# Mutations in a minibinder directed at an Acidobacteriota cupin

The target is a cupin from an Acidobacteriota bacterium.

Target sequence: MMSRKIVAGSRALIAQVYLKQGALVPLHAHESEQLTYVLQGSLRVVVDGEEAIVRAGEVVHIPSGIAHQAEALADTLELDVFSPVREDWLVDRLDGDG

Starting binder sequence: MKIYRLPKSTWKPMALFFEELSDEETEELLRAMLEALEKLAEEEGSTVADVIEALREVFYDFLRKREEER

Structure prediction before any mutation:
Amino acid sequence: MMSRKIVAGSRALIAQVYLKQGALVPLHAHESEQLTYVLQGSLRVVVDGEEAIVRAGEVVHIPSGIAHQAEALADTLELDVFSPVREDWLVDRLDGDG
Amino acid sequence: MKIYRLPKSTWKPMALFFEELSDEETEELLRAMLEALEKLAEEEGSTVADVIEALREVFYDFLRKREEER
Repeated sequence: MMSRKIVAGSRALIAQVYLKQGALVPLHAHESEQLTYVLQGSLRVVVDGEEAIVRAGEVVHIPSGIAHQAEALADTLELDVFSPVREDWLVDRLDGDG
Repeated sequence: MKIYRLPKSTWKPMALFFEELSDEETEELLRAMLEALEKLAEEEGSTVADVIEALREVFYDFLRKREEER
């Protein structure tokens, strides 16, 4: 349902995220401030309990620590920016070298 | 919650969403995102400007990493 490509710098992480229609990003929160830019498709988002639809060409801003979830209403391509970097998404680089 | 409408980008998504973008496609996408988000910063001022500056640094780090792999 979901795939992603991650580009990280020193102060931010960007994820290219593809969601098939019906994919659900479950309710969660993180310290990183987030911008979600929908390039194609649309998302139903709930941010701090408020529901809205984010369409192609729109960006939703999710402040640090605010609970949110998202559901793809169509096949959707989005870019997510996180600042500071979400270190939990960088963990793949640690397993091989122990 | 704030949702911002950005001007249409000239960047077009690939017809196939199931494969990762090439480095060239990634560069084009990051450039388009930066252009769109700069208009957001003009409208909102300080809050999103910090995230956009961090994004710009990621873009330059991406370009530098590619150059170092030569």

All structures and binding outcomes here are predictions, with no experimental measurements behind them.

## 1. Tyrosine 4 to tryptophan

Tyr4, in the binder's strand, forms a backbone hydrogen bond with target Val59. Tryptophan yields a binder predicted to grip the target about as firmly as the starting design, which is retained. Trp4 adds packing against target Val59 and His61, but the backbone bond, available to either residue, probably matters more.

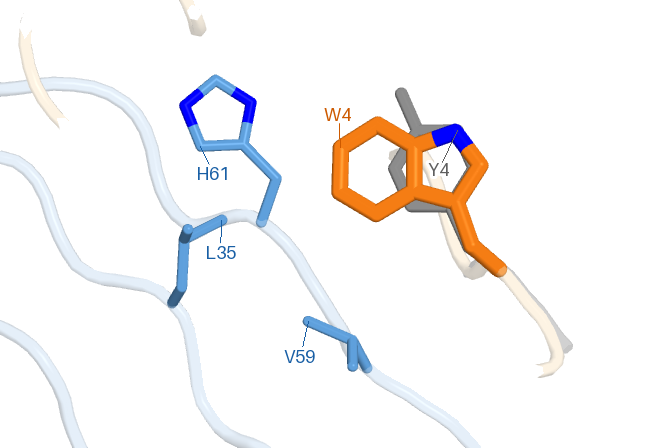
Tyrosine 4 to tryptophan near target Val59 and His61, with the old side chain gray, the new one orange and target residues blue. These views use one predicted model apiece and draw its polar contacts as dashes; the text goes by what most predictions agree on, which may be fewer bonds.

## 2. Leucine 37 to methionine

Leu37, in the binder's second helix, rests against target Val59. With methionine in place, predicted binding stays level, and leucine is kept. Met37 also reaches target Tyr37, but the two hydrophobic side chains seem to serve equally well.

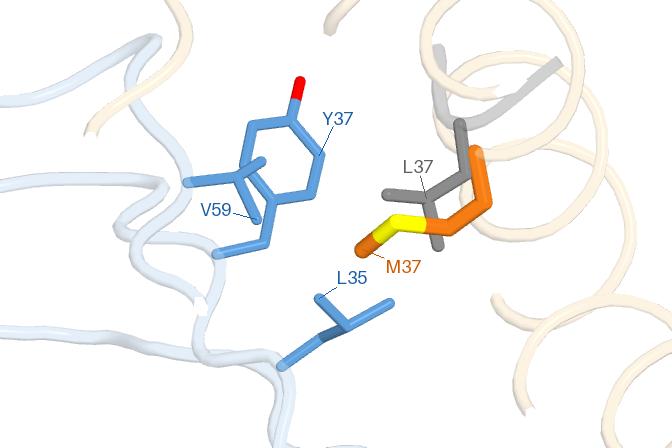
Leucine 37 to methionine, with target Leu35, Tyr37 and Val59.

## 3. Alanine 41 to methionine

Ala41, in the same helix, has no stable contact with the target. Where methionine is introduced, computed affinity climbs sharply, making this the best design so far. Met41 lies against target Arg11 and Ser83, and the binder shifts, bringing its Met14, Ala15 and Phe18 onto target Leu39. The longer side chain probably fills space that alanine cannot reach, and the new seating may also contribute.

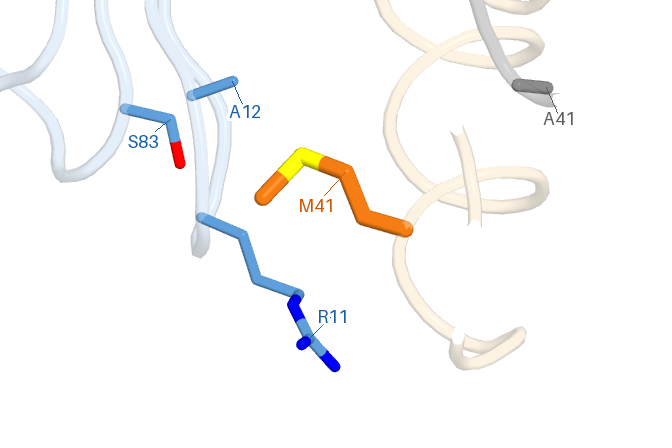
Alanine 41 to methionine near target Arg11 and Ser83, with the old binder superimposed on the new pose.

## 4. Methionine 33 to phenylalanine and leucine 37 to tyrosine

In the shifted pose, binder Met33 touches target Leu79, and binder Leu37 touches target Ala12 and Ile14. The mutant's modelled interaction keeps the strength of the best design so far, and neither mutation is adopted. Phe33 adds target Ile14, while Tyr37 trades it for Val81 and a hydrogen bond to Ser83. The rings appear to fit without offering a net advantage.

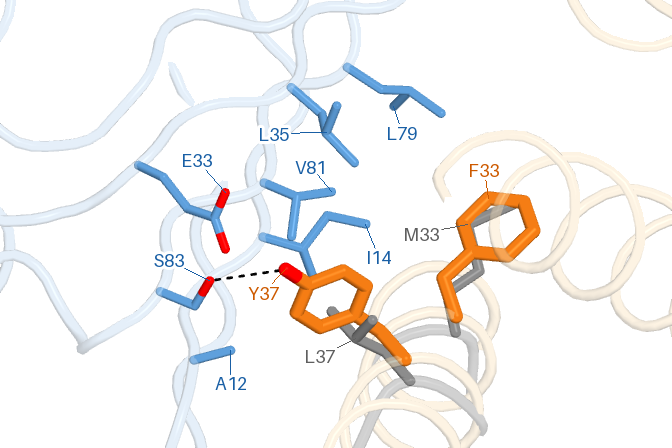
Methionine 33 to phenylalanine and leucine 37 to tyrosine, with target Ala12, Ile14, Leu79, Val81 and Ser83.

## 5. Valine 48 to tryptophan

Val48, in the binder's third helix, packs against target Leu35 and His61. Tryptophan is expected to leave binding essentially as is, so valine stays. Trp48 extends to target Glu33 and Val81 and hydrogen-bonds with Glu33 and His61. Why these additions bring no benefit is unclear.

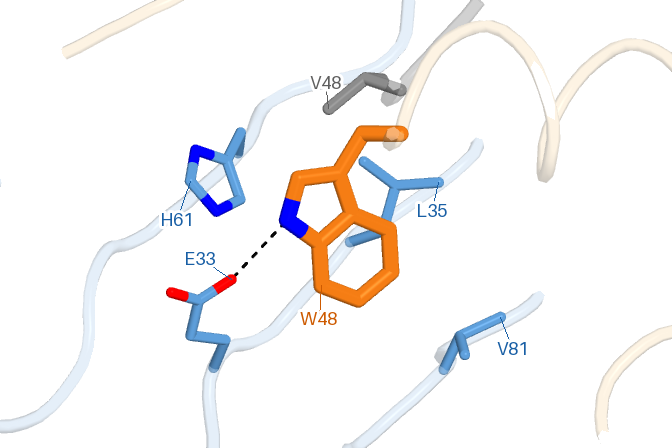
Valine 48 to tryptophan, with target Glu33, Leu35, His61 and Val81.

## 6. Leucine 37 to valine

Binder Leu37 lies against target Ala12 and Ile14. For valine, the prediction is flat, and leucine remains. The shorter Val37 only grazes those residues and target Val81. Together with the methionine and tyrosine results, this suggests that close packing here contributes little.

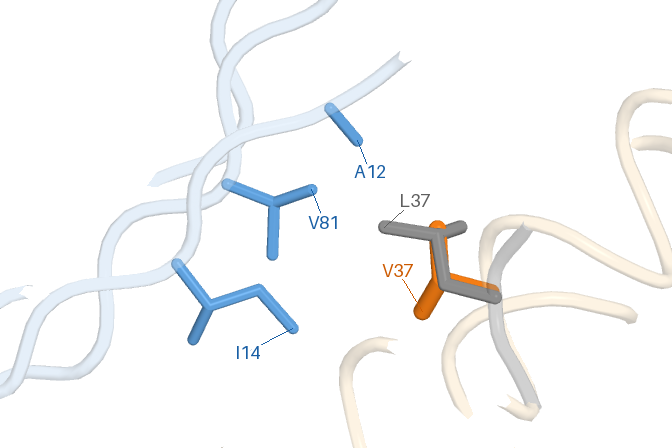
Leucine 37 to valine, with target Ala12, Ile14 and Val81.

## 7. Methionine 1 to lysine and glutamate 38 to histidine

The binder's terminal Met1 covers target Val47, Glu50, Ala52 and Val60. Its second-helix Glu38 hydrogen-bonds to the target's loop backbone at Ser10, Arg11 and Ala12. The pair yields a binder predicted to hold on about as firmly as the best design so far, and is set aside. Lys1 merely brushes target His61, while His38 keeps the bonds to Arg11 and Ala12, so another polar side chain can apparently engage this loop.

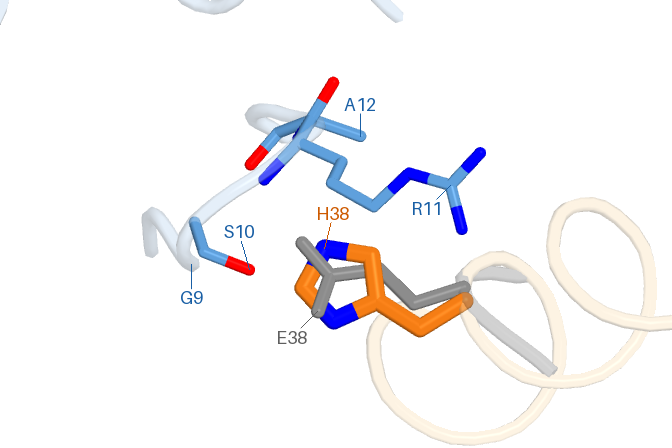
Glutamate 38 to histidine, with target Gly9, Ser10, Arg11 and Ala12.

## 8. Alanine 15 to valine and leucine 30 to proline

Ala15, in the binder's first helix, meets target Leu39; Leu30, in the second, meets target Lys5 and Val7. With both mutations in place, predicted binding falls steeply, and they are dropped. Neither new residue makes more than glancing contact. Proline lacks the amide hydrogen that a helix needs and is the likelier cause, although β-branched valine also suits helices less well than alanine.

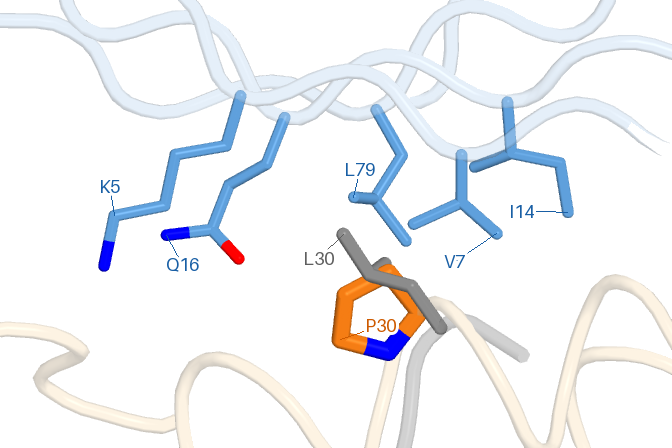
Leucine 30 to proline, with target Lys5, Val7, Ile14 and Gln16.

## 9. Leucine 6 to histidine

Leu6, in the binder's strand, packs against target Tyr37 and Gly57 and pairs with the Gly57 backbone. Where histidine is substituted, computed affinity is preserved, and leucine is retained. His6 keeps the backbone bond and the contact with Tyr37, which may be all this position needs.

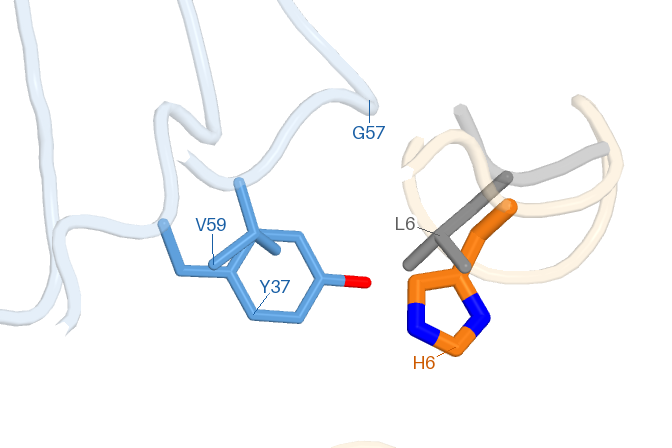
Leucine 6 to histidine, with target Tyr37, Gly57 and Val59.

## 10. Glutamate 38 to tryptophan and valine 51 to proline

Binder Glu38 bonds to the target's Ser10–Ala12 backbone, and Val51, in the third helix, touches target Leu35. The mutant's modelled interaction loses strength against the best design so far, and both mutations are discarded. Trp38 leans on the loop without the hydrogen bonds that glutamate and histidine provide. Pro51 still touches Leu35 but may distort its helix. Either could account for the loss.

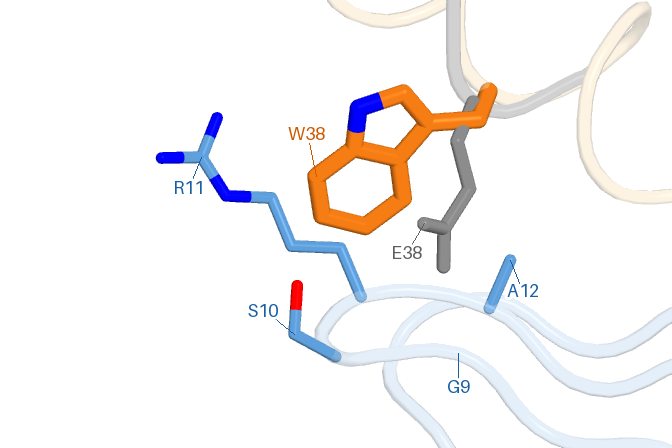
Glutamate 38 to tryptophan, with target Gly9, Ser10, Arg11 and Ala12.

## 11. Tyrosine 4 to histidine and leucine 34 to aspartate

Binder Tyr4 pairs with the backbone of target Val59, while Leu34, in the second helix, sits among target Val7, Ala8, Ala12 and Ile14. These mutations are expected to weaken binding greatly and are not kept. No reliable bound arrangement emerges, so new contacts cannot be assigned. Placing a charge in that nonpolar patch is a plausible cause, though an effect of His4 cannot be excluded.

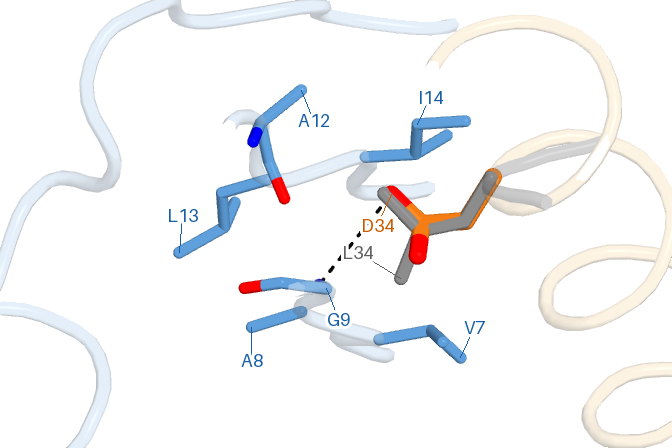
Leucine 34 to aspartate, with target Val7, Ala8, Ala12 and Ile14.

## 12. Phenylalanine 18 to tyrosine

Phe18, in the binder's first helix, contacts target Gln16, Leu39 and Leu79. For tyrosine, predicted binding is flat, so phenylalanine stays. Tyr18 gains a hydrogen bond to target Gln16 and reaches Leu77, but binder Met14 and Ala15 lose contact with target Leu39, perhaps cancelling the gain.

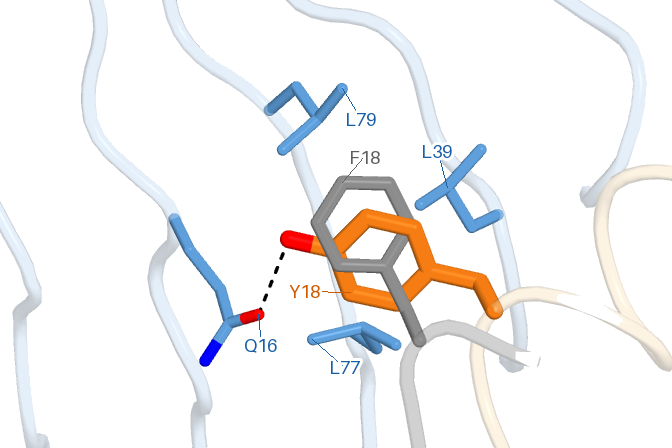
Phenylalanine 18 to tyrosine, with target Gln16, Leu39, Leu77 and Leu79.

## 13. Isoleucine 3 to lysine and aspartate 23 to lysine

Ile3, in the binder's strand, packs against target Glu58 and Val60, and second-helix Asp23 forms a salt bridge with target Lys5. The lysines yield a binder predicted to grip far less firmly than the best design so far, and are abandoned. The complex cannot be modelled with confidence. Lys3 may spoil hydrophobic packing, and Lys23 may repel target Lys5. Losing the salt bridge alone seems insufficient, since Asp23 loses its packing against Lys5 in mutants 6 and 12 at no predicted cost.

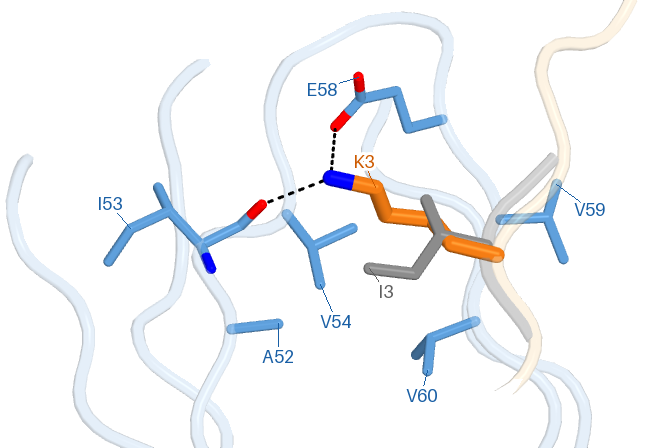
Isoleucine 3 to lysine, with target Val54, Glu58 and Val60.

## 14. Methionine 1 to proline and glutamate 19 to asparagine

Binder Met1 contacts target Val47, Glu50, Ala52 and Val60, and first-helix Glu19 hydrogen-bonds with target Gln40. With both mutations in place, predicted binding rises greatly, giving a new best design so far. Pro1 keeps most of the terminal packing, and Asn19 keeps the hydrogen bond, so contacts do not explain the gain. A stiffer terminus or the removal of a negative charge might help, but neither mutation is tested alone.

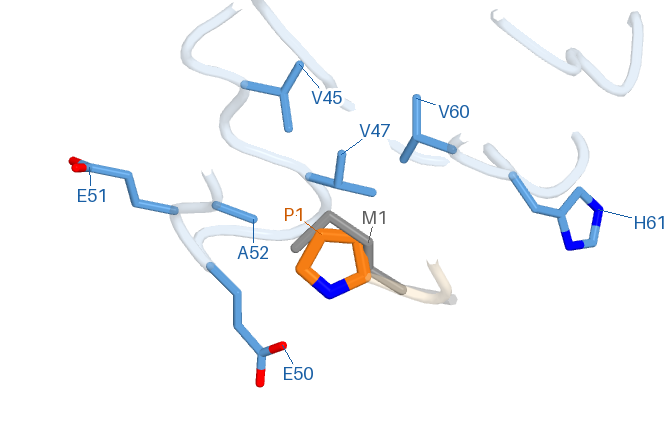
Methionine 1 to proline, with target Val47, Glu50, Ala52 and Val60.

## 15. Leucine 34 to valine and alanine 54 to leucine

Binder Leu34 touches target Val7, Ala8, Ala12 and Ile14, whereas third-helix Ala54 has no lasting target contact. Where both mutations are made, computed affinity climbs, and this becomes the best design so far. Val34 retains target Val7 and Ile14, and Leu54 stays clear of the target. Binder Phe18 and Ile52 regain target Leu79 and Val59, respectively. The helices may settle more favorably, though neither mutation can be credited individually.

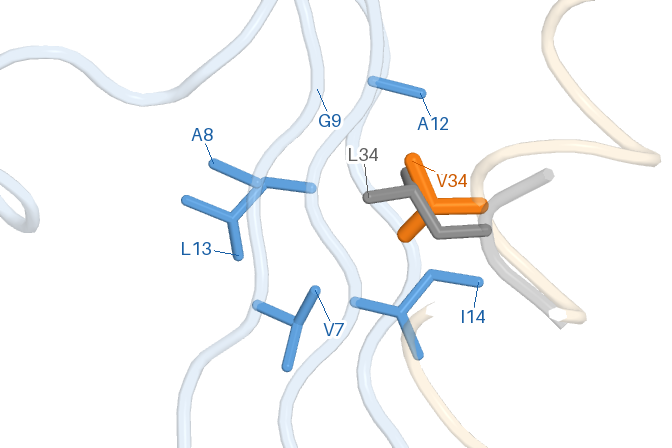
Leucine 34 to valine, with target Val7, Ala8, Ala12 and Ile14.

## 16. Tryptophan 11 to histidine and glutamate 69 to arginine

Trp11, in the binder's first helix, rests on target Ala56 and Gly57; Glu69, near the C terminus, makes no stable contact. The mutant's modelled interaction is weaker than that of the best design so far, and both mutations are dropped. Neither new residue engages the target, and binder Met41 loses target Ser83. The smaller histidine ring probably cannot replace tryptophan's broad surface.

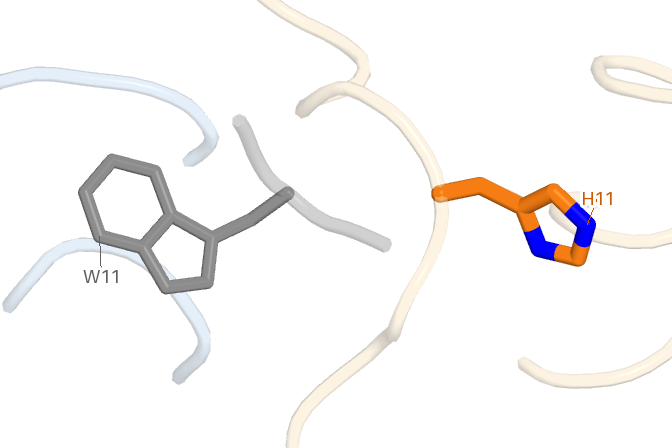
Tryptophan 11 to histidine, with the old binder superimposed on the new pose and no target residue near enough to draw.

## 17. Arginine 5 to lysine and tryptophan 11 to histidine

Arg5, in the binder's strand, forms a salt bridge with target Glu58, and binder Trp11 covers target Ala56 and Gly57. The pair is expected to weaken binding and is not adopted. Lys5 touches Glu58 without the salt bridge, and His11 again makes no lasting contact. Its presence in both weakened mutants implicates His11, without isolating it.

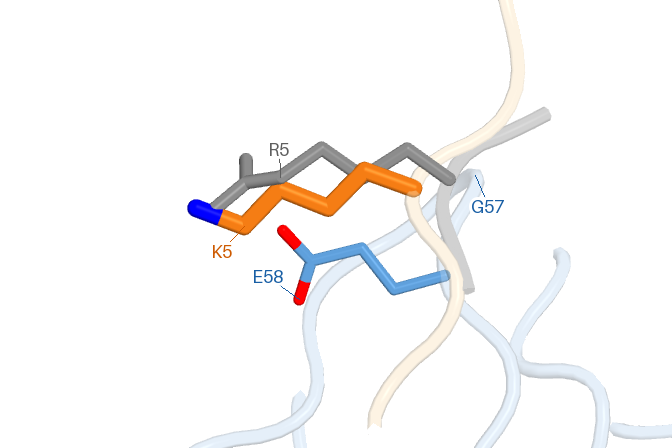
Arginine 5 to lysine, with target Gly57 and Glu58.

## The final design and what the predictions favor

The best design overall is mutant 15, predicted to bind far better than the starting design. It carries Pro1, Asn19, Val34, Met41 and Leu54.

Final binder sequence: PKIYRLPKSTWKPMALFFNELSDEETEELLRAMVEALEKLMEEEGSTVADVIELLREVFYDFLRKREEER

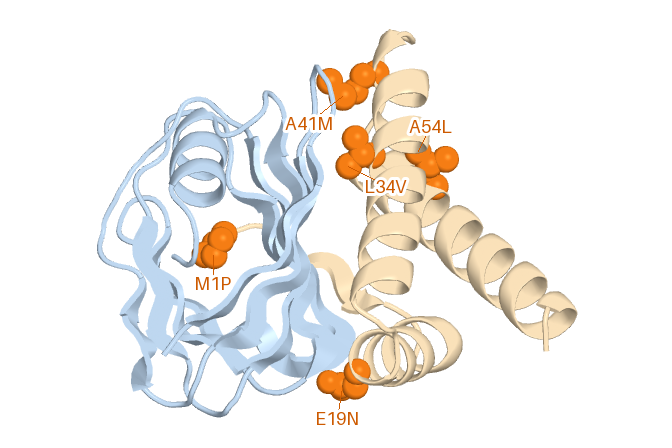
The final complex, with the target pale blue, the binder pale orange and the changed side chains as orange spheres.

The predictions favor a binder strand whose residues 2, 4 and 6 pair with the backbone of target His61, Val59 and Gly57, with hydrophobic Ile3 against target Val60 and Arg5 beside target Glu58. On the binder's helices, they favor a large aromatic residue at 11, an aromatic ring at 18 over target Leu39 and Leu79, and aliphatic residues at 30 and 34 against target Val7 and Ile14. Binder position 38 appears to want a side chain that hydrogen-bonds to the target's Ser10–Ala12 loop. Methionine at binder position 41, reaching target Arg11 and Ser83, is the only mutation that improves predicted binding on its own.

Extra contacts from binder positions 4, 37 and 48 bring no predicted gain. Proline within helices, charge at 34, lysine at 3 or 23 and histidine at 11 are best avoided, although each is tested only alongside another mutation.